# Designing a minibinder for a Comamonas UspA domain

The target was a UspA (universal stress protein A) domain-containing protein from Comamonas. Its binding site comprised a β-strand and the neighboring helices and loop.

Target sequence: MYTHIMIAVDGSSESLQAVREALKLIARGLRTEIALVNVQEPASLLELATRDADAIAAAAVQAGENLMSEAAALLDAEGVGYSMEVVLGEPGSMLLEMAEDLNADMVIMGARGMGALKSAIVGSVSKTVITHCRRPVLVVRSPEEEDLAEAEAAEDAA

Starting minibinder, 86 residues: MPKRILRMPVTLRVELDDGSGRISTLPVTFKFIIDPDRPDDVEATRKIRDAIRLTDALIEEALEIQERIRLRLVEFARDLAERARR

The predicted pose of the binder on its target:
């Protein structure tokens, strides 16, 4: 049986853990294609038609490349095939559209994103996807990732 | 090397030249496929959500914007291919 998994990546540690969870499934025998998806919120897309569309496109694809590079390296190290997609727009609605366009069998994502409050169990994008996605959604939490981030911050302060 | 795909949903706007002050809009999604193994061959397509015949000028503008973006992404693809050789 052939499956297609979409993984949302936004540069957060929990989104990277979502990639690690997909790799655990593959190691246990799941045969799948992977699409890494990053949504870039355009600050000035309303002005695209006039003069800056090419610069905005280049910046978006470069930002997405940078944010997805660690995820891509994890997949490369395991020999897993994947594509990398950057989508401009509002994160919740674009992830829902991408799940349909890719005909994803499952969406994997972090519970919280880059700016999530530490008191939140689930961030606003994850709530939107859980509520409206017609496909299975695997939401990944990693309390241990907060401990690693604290250790890295302490190292930088030294 | 894996392909990189960019999707840009945009709404083009043009003020009508009839003195009314009305804005004509065209919702379009541009899609670009970047293959680092063939960096000069960035594939560009578009999807117009509604068929709007009153906006031939908007369609021409969308094609010009699409080509300008495509050429800029060729530069990105060339840089990506060069980094992969290192």
């Amino acid at each position: 049986m052939y499956t297609h998994i979409m993984i949302a990546v936004d540069g957060s540690s929990e989104s990277l853990q979502a990639v690690r969870e997909a790799l655990k499934l593959i190691a246990r025998g799941l045969r799948t294609e992977i699409a890494l998806v990053n949504v870039q919120e355009p600050a000035s897309l309303l002005e695209l038609a006039t003069r800056d569309a090419d610069a905005i496109a280049a910046a978006a694809v470069q930002a997405g490349e940078n944010l997805m590079s660690e995820a891509a390296a994890l997949l490369d190290a395991e020999g897993v095939g994947y594509s990398m997609e950057v989508v401009l727009g509002e994160p919740g609605s674009m992830l829902l559209e991408m799940a349909e366009d890719l005909n994803a069998d499952m969406v994997i994502m972090g519970a919280r994103g880059m700016g999530a409050l530490k008191s939140a169990i689930v961030g606003s994008v994850s709530k939107t996807v859980i509520t409206h996605c017609r496909r299975p959604v695997l939401v990944v939490r990693s309390p241990e990732e907060e401990d690693l981030a604290e250790a890295e911050a302490a190292e930088d302060a030294a | 090397m894996p392909k990189r795909i960019l999707r840009m949903p945009v709404t083009l706007r043009v003020e009508l030249d009839d003195g009314s002050g009305r804005i004509s809009t065209l919702p379009v999604t541009f899609k670009f496929i970047i293959d680092p193994d063939r960096p000069d061959d960035v594939e560009a397509t578009r999807k117009i959500r509604d068929a709007i015949r009153l906006t031939d000028a908007l369609i021409e503008e969308a094609l010009e914007i699409q080509e300008r973006i495509r050429l800029r992404l060729v530069e990105f693809a060339r840089d990506l291919a060069e980094r992969a050789r290192r």

In the starting model, the binder's first strand paired with target residues M84 to L88, while its helix lay against the target helix around D54 and V61. All structures, and all gains and losses in binding, were computed rather than measured. Each design added binder substitutions to the best design so far, initially the starting sequence, and was compared with it.

## Design 1: V10L + R46M + A77G

V10L + R46M + A77G was predicted to diminish binding sharply. Binder V10 had only grazed target L45, and the other two positions had no stable contact. The variant could not be placed reliably on the target. Glycine can destabilize a helix, but the contacts left the loss unexplained.

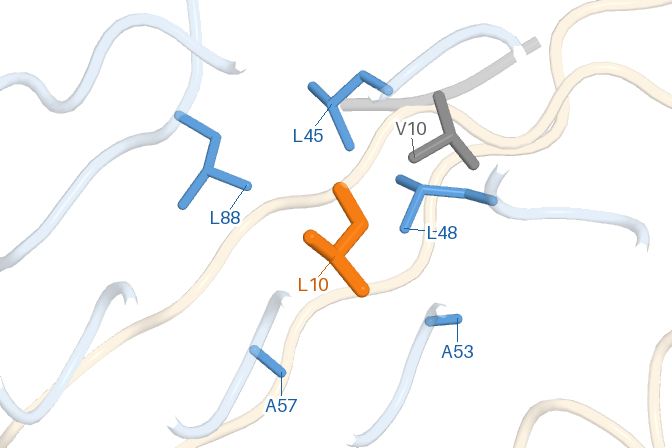
V10L laid onto the earlier pose near target L45, L48 and A53, with the old side chain gray, the new one orange and target residues blue. These views use one predicted model apiece and draw its polar contacts as dashes; some don't hold up in repeat predictions, and the text doesn't count them.

## Design 2: M8F + R13K + P39D + I65R

A large drop in binding was predicted for M8F + R13K + P39D + I65R, and no dependable pose emerged. Binder M8 had rested against target A57 and L88, and binder I65 against target A49. A rigid ring and a charge may have suited these nonpolar contacts poorly.

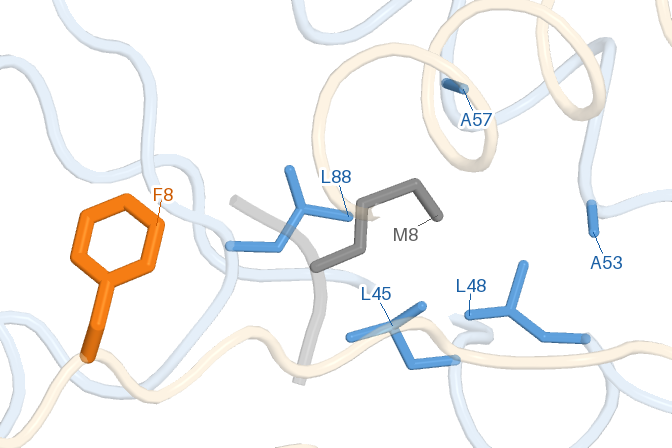
M8F laid onto the earlier pose near target A53, A57 and L88.

## Design 3: V10W + I65F + I69Y + R72K

V10W + I65F + I69Y + R72K greatly diminished predicted binding, leaving the pose uncertain. Binder I69 had fitted against target A53, D54 and A57, and binder R72 had formed a salt bridge with target D54. Three larger aromatic residues may have crowded the interface, while lysine kept arginine's charge without its hydrogen-bonding geometry.

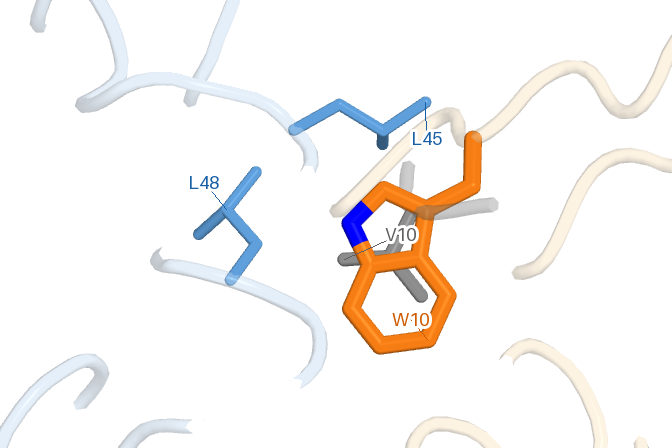
V10W with target L45 and L48.

## Design 4: P2V + P9I + R72E + F76L

Predicted binding fell steeply with P2V + P9I + R72E + F76L, and the complex was not reliably modelled. Binder P2, P9 and F76 had contacted target Y82, L88 and V61, respectively. R72E replaced the positive partner of target D54 with a negative one, a plausible contributor to the loss.

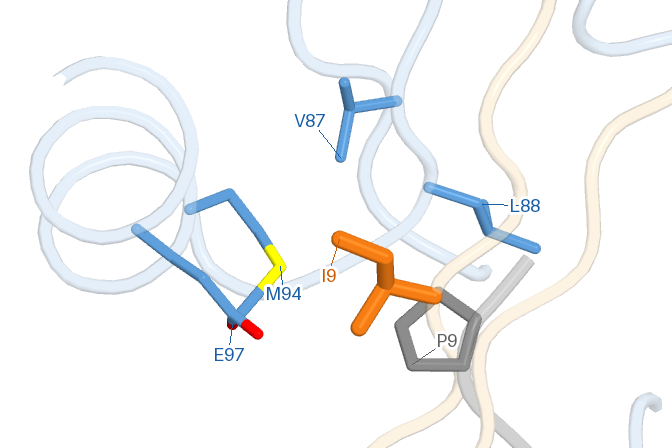
P9I with target V87, L88, M94 and E97.

## Design 5: V10L + R46M + R78E

V10L + R46M + R78E was predicted to diminish binding severely, again without a trustworthy pose. Binder R78 had made no lasting target contact. Two substitutions were shared with design 1, but the sparse contacts at these positions explained neither result.

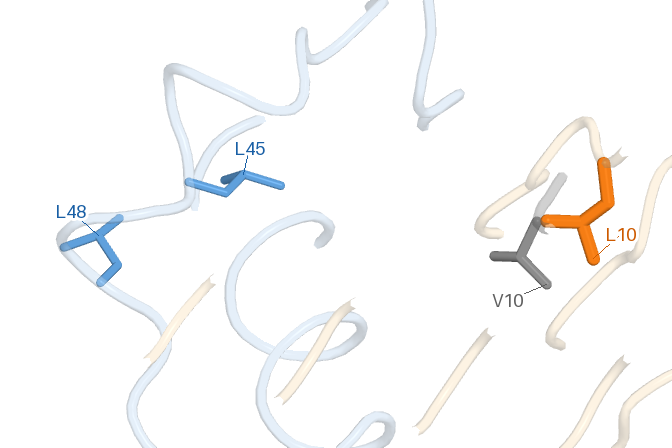
V10L with target L45 and L48.

## Design 6: L6V + L12F + E61D + I65M

With L6V + L12F + E61D + I65M, predicted binding was much weaker and the placement unresolved. Binder L6 had reached target A57 and V86, bridging helix and strand, and valine may have been too short for this. Binder L12 and I65 had both touched target A49, so that contact could also have suffered.

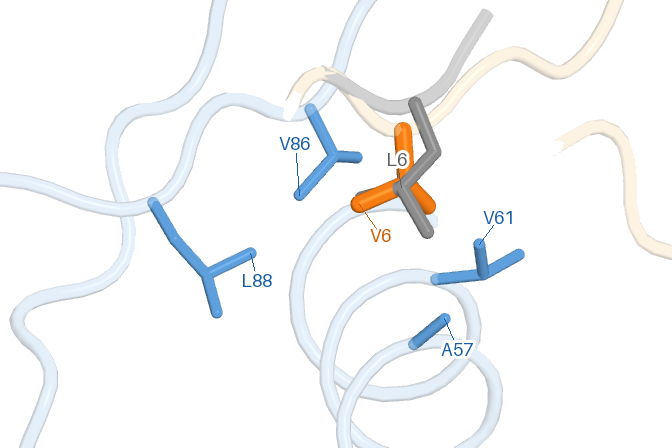
L6V with target A57, V61, V86 and L88.

## Design 7: P9M + I34R + R72K

P9M + I34R + R72K brought a large predicted loss of binding and no credible pose. Binder P9 had leaned on target L88, and binder I34 had brushed target V61. Arginine put a charge near that valine, while R72K again altered the partner of target D54.

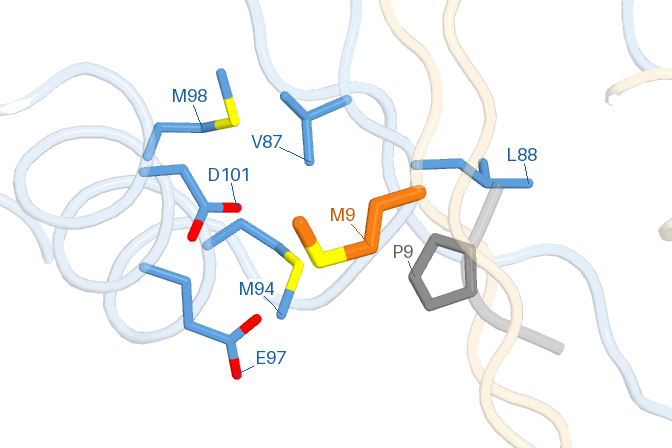
P9M with target V87, L88, M94 and M98.

## Design 8: I5Y + M8W + I69K + R83N

I5Y + M8W + I69K + R83N was predicted to diminish binding markedly, with no settled pose. Binder I5 had hydrogen-bonded through its backbone to target M84 and V86, and binder M8 and I69 had both met target A57. Extra bulk on the strand or a charge against this alanine may have disturbed the fit.

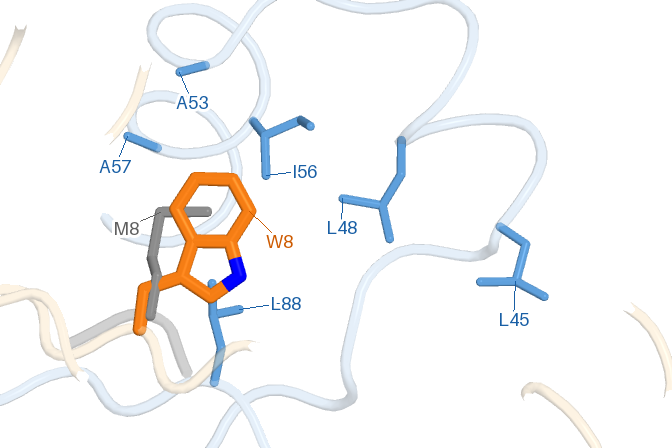
M8W with target A53, I56, A57 and L88.

## Design 9: L6K + R7Q + R72Y

Binding was predicted to decline heavily with L6K + R7Q + R72Y, which gave no reliable complex. Binder R7 had formed salt bridges with target E85 and D101, and binder R72 with target D54. Neutral replacements could not supply these, and L6K put a charge where leucine had met target A57 and V86.

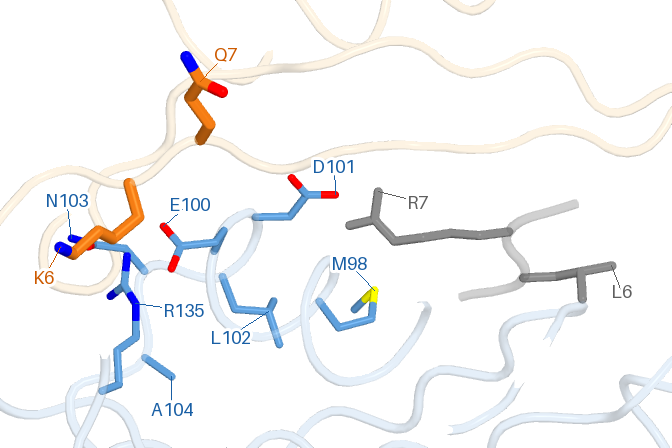
R7Q and L6K laid onto the earlier pose, with target M98, D101 and L102.

## Design 10: V10L + T29D + I52K

V10L + T29D + I52K was predicted to boost binding and became the best design so far. Binder L10 settled against target L48, where valine had only grazed target L45, and binder I65 gained contact with target T50. Neither binder D29 nor K52 engaged the target steadily. Leucine's longer reach may have helped, but V10L had also appeared in designs 1 and 5, so it could not take the credit alone.

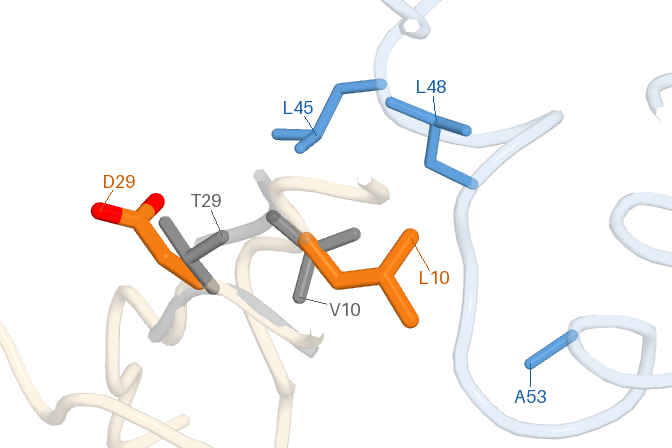
V10L and T29D, with target L45, L48 and A53.

## Design 11: V14R + I33V + R46M + F76H

Adding V14R + I33V + R46M + F76H boosted predicted binding further, and these substitutions were carried forward with those of design 10. Binder H76 kept phenylalanine's contacts with target V61 and Q62, and also touched and hydrogen-bonded to target E65. A polar ring plausibly suited this partly polar surface, although F76H was not tested alone.

The other substituted positions made no stable target contact. Elsewhere, binder R4 nestled against target E65, binder I34 against target V61, and binder R68 hydrogen-bonded to the backbone of target R51. Binder I65 and L73 lost contact with target T50 and V61, respectively. With binder L10 and M46 both present, this pair from designs 1 and 5 was evidently tolerable in some contexts.

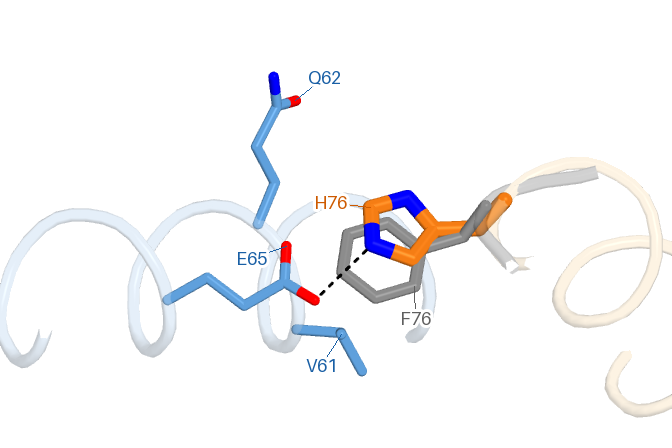
F76H with target V61, Q62 and E65.

## Design 12: R49Y + I65M + R68Y

R49Y + I65M + R68Y was predicted to diminish binding relative to design 11. Binder Y68 merely skimmed target D54, giving up arginine's salt bridge there and its hydrogen bond to target R51. Binder M65 gained a firmer contact with target A53, but binder R7 lost its bridge to target E85, and binder M8 lost target A53 and I56. These losses probably outweighed the gain.

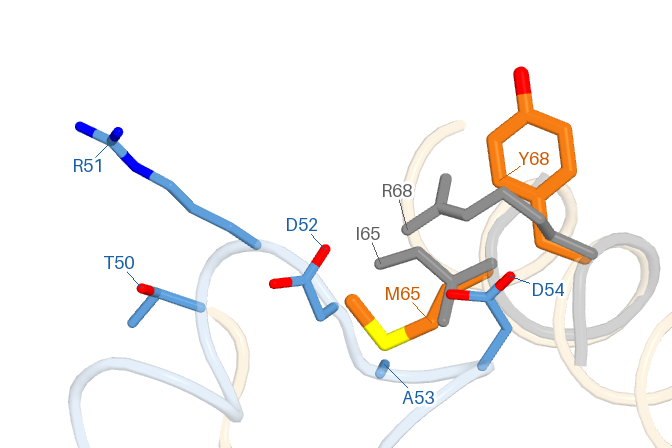
R68Y and I65M with target R51, A53 and D54.

## Design 13: K3Y + E61I + I69F + L80E

Predicted binding dropped sharply with K3Y + E61I + I69F + L80E, and the pose became uncertain. Binder L80 had lain against target E65, so glutamate risked repulsion. Phenylalanine may also have been too bulky for binder I69's place against target A53 and A57.

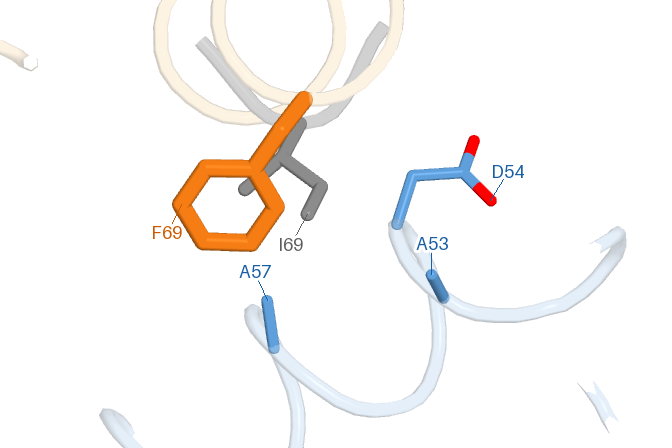
I69F laid onto the earlier pose, with target A53, D54 and A57.

## Design 14: R7L + R72Y + L80V

R7L + R72Y + L80V was predicted to diminish binding greatly. Binder L7 kept the backbone hydrogen bonds and the contacts with target V87 and M98, but lost the salt bridges to target E85 and D101. Binder Y72 retained target A58 but not D54, and binder V80 no longer held target E65. Binder R68 also lost its hydrogen bond to target R51. Strand pairing apparently could not compensate for the missing side-chain interactions.

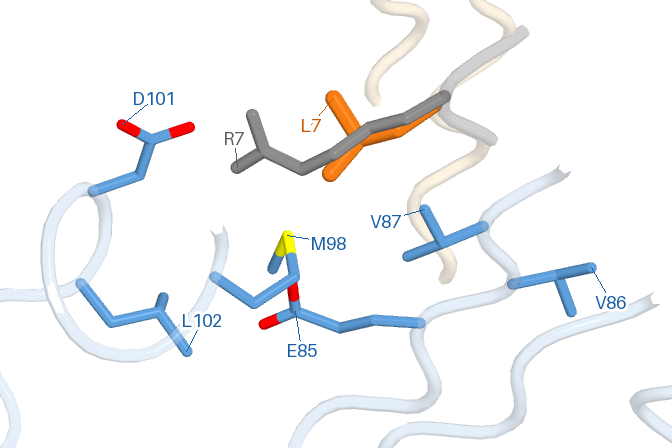
R7L with target E85, V87, M98 and D101.

## Design 15: T11H + R49V + I69Y + R72L

A large predicted loss of binding followed T11H + R49V + I69Y + R72L. Binder Y69 gained a hydrogen bond to the backbone of target A53 but lost contact with target D54. Binder L72 touched that aspartate without a salt bridge and lost target A58. Binder R7 and M8 shed the same contacts as in design 12, suggesting a disturbance that extended to the strand.

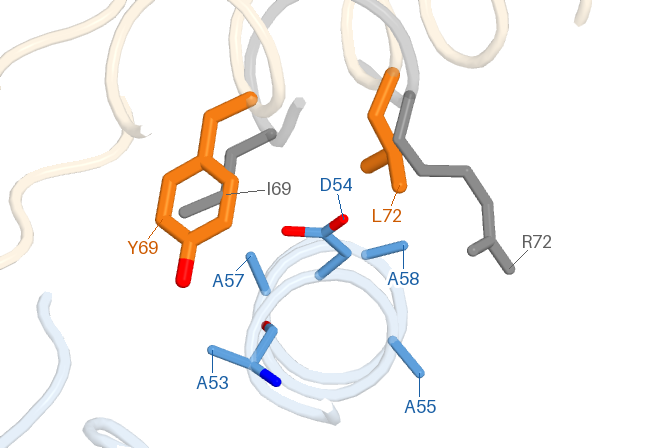
I69Y and R72L with target A53, D54, A57 and A58.

## Design 16: I5V + L6K + L10W + R72Q

I5V + L6K + L10W + R72Q strongly diminished predicted binding and yielded no dependable pose. Binder L6 had sat among target A57, V61 and V86, a nonpolar setting likely to disfavor lysine. Glutamine at binder position 72 also removed a charged partner of target D54.

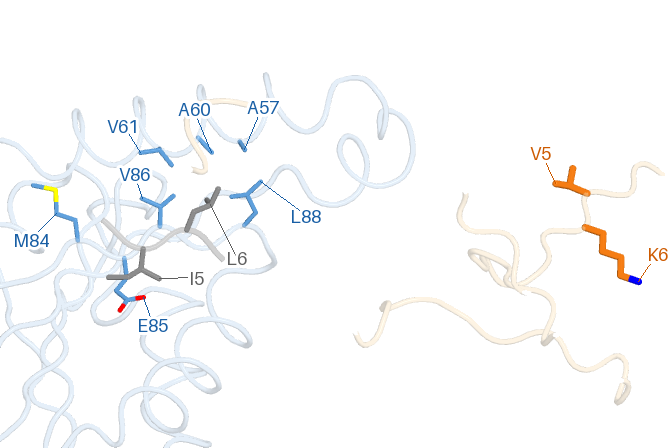
L6K and I5V laid onto the earlier pose, with target A57, V61, E85 and V86.

## What this target wants from a binder

Design 11 was the best overall, with a confidently modelled interface and far stronger predicted binding than the start. It carried V10L + V14R + T29D + I33V + R46M + I52K + F76H.

Final sequence: MPKRILRMPLTLRRELDDGSGRISTLPVDFKFVIDPDRPDDVEATMKIRDAKRLTDALIEEALEIQERIRLRLVEHARDLAERARR

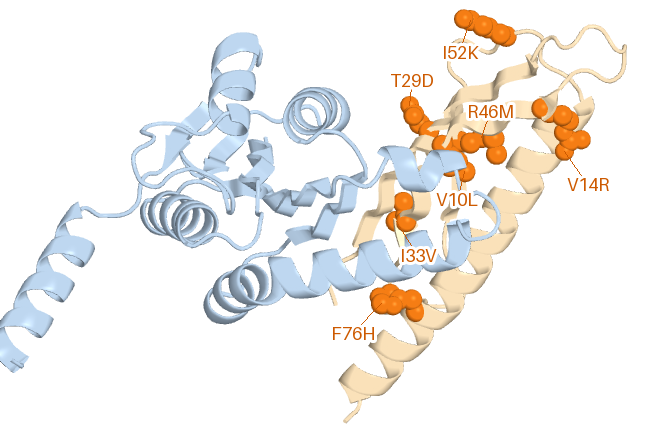
The final complex, with the target pale blue, the binder pale orange and side chains differing from the start as orange spheres.

Because substitutions always came in groups, the preferences of individual positions remained inferences. The predictions favored a binder strand whose K3, I5 and R7 paired with the backbone of target M84, V86 and L88. Binder L6, M8, P9, I34 and I69 supplied nonpolar side chains for the surface formed by target A53, A57, V61, V86 and L88.

They also favored arginines facing the target's acids: binder R4 at target E65, R7 at target E85 and D101, and R68 and R72 at target D54. Near target E65, the preferred design combined a hydrogen-bonding ring at binder position 76 with leucine at 80.

The changes to avoid, by these predictions, were aromatic bulk at binder positions 8 and 69, a shorter or charged side chain at 6, and loss of arginine at 7, 68 or 72. Every design that replaced binder R72, even with lysine, had much weaker predicted binding.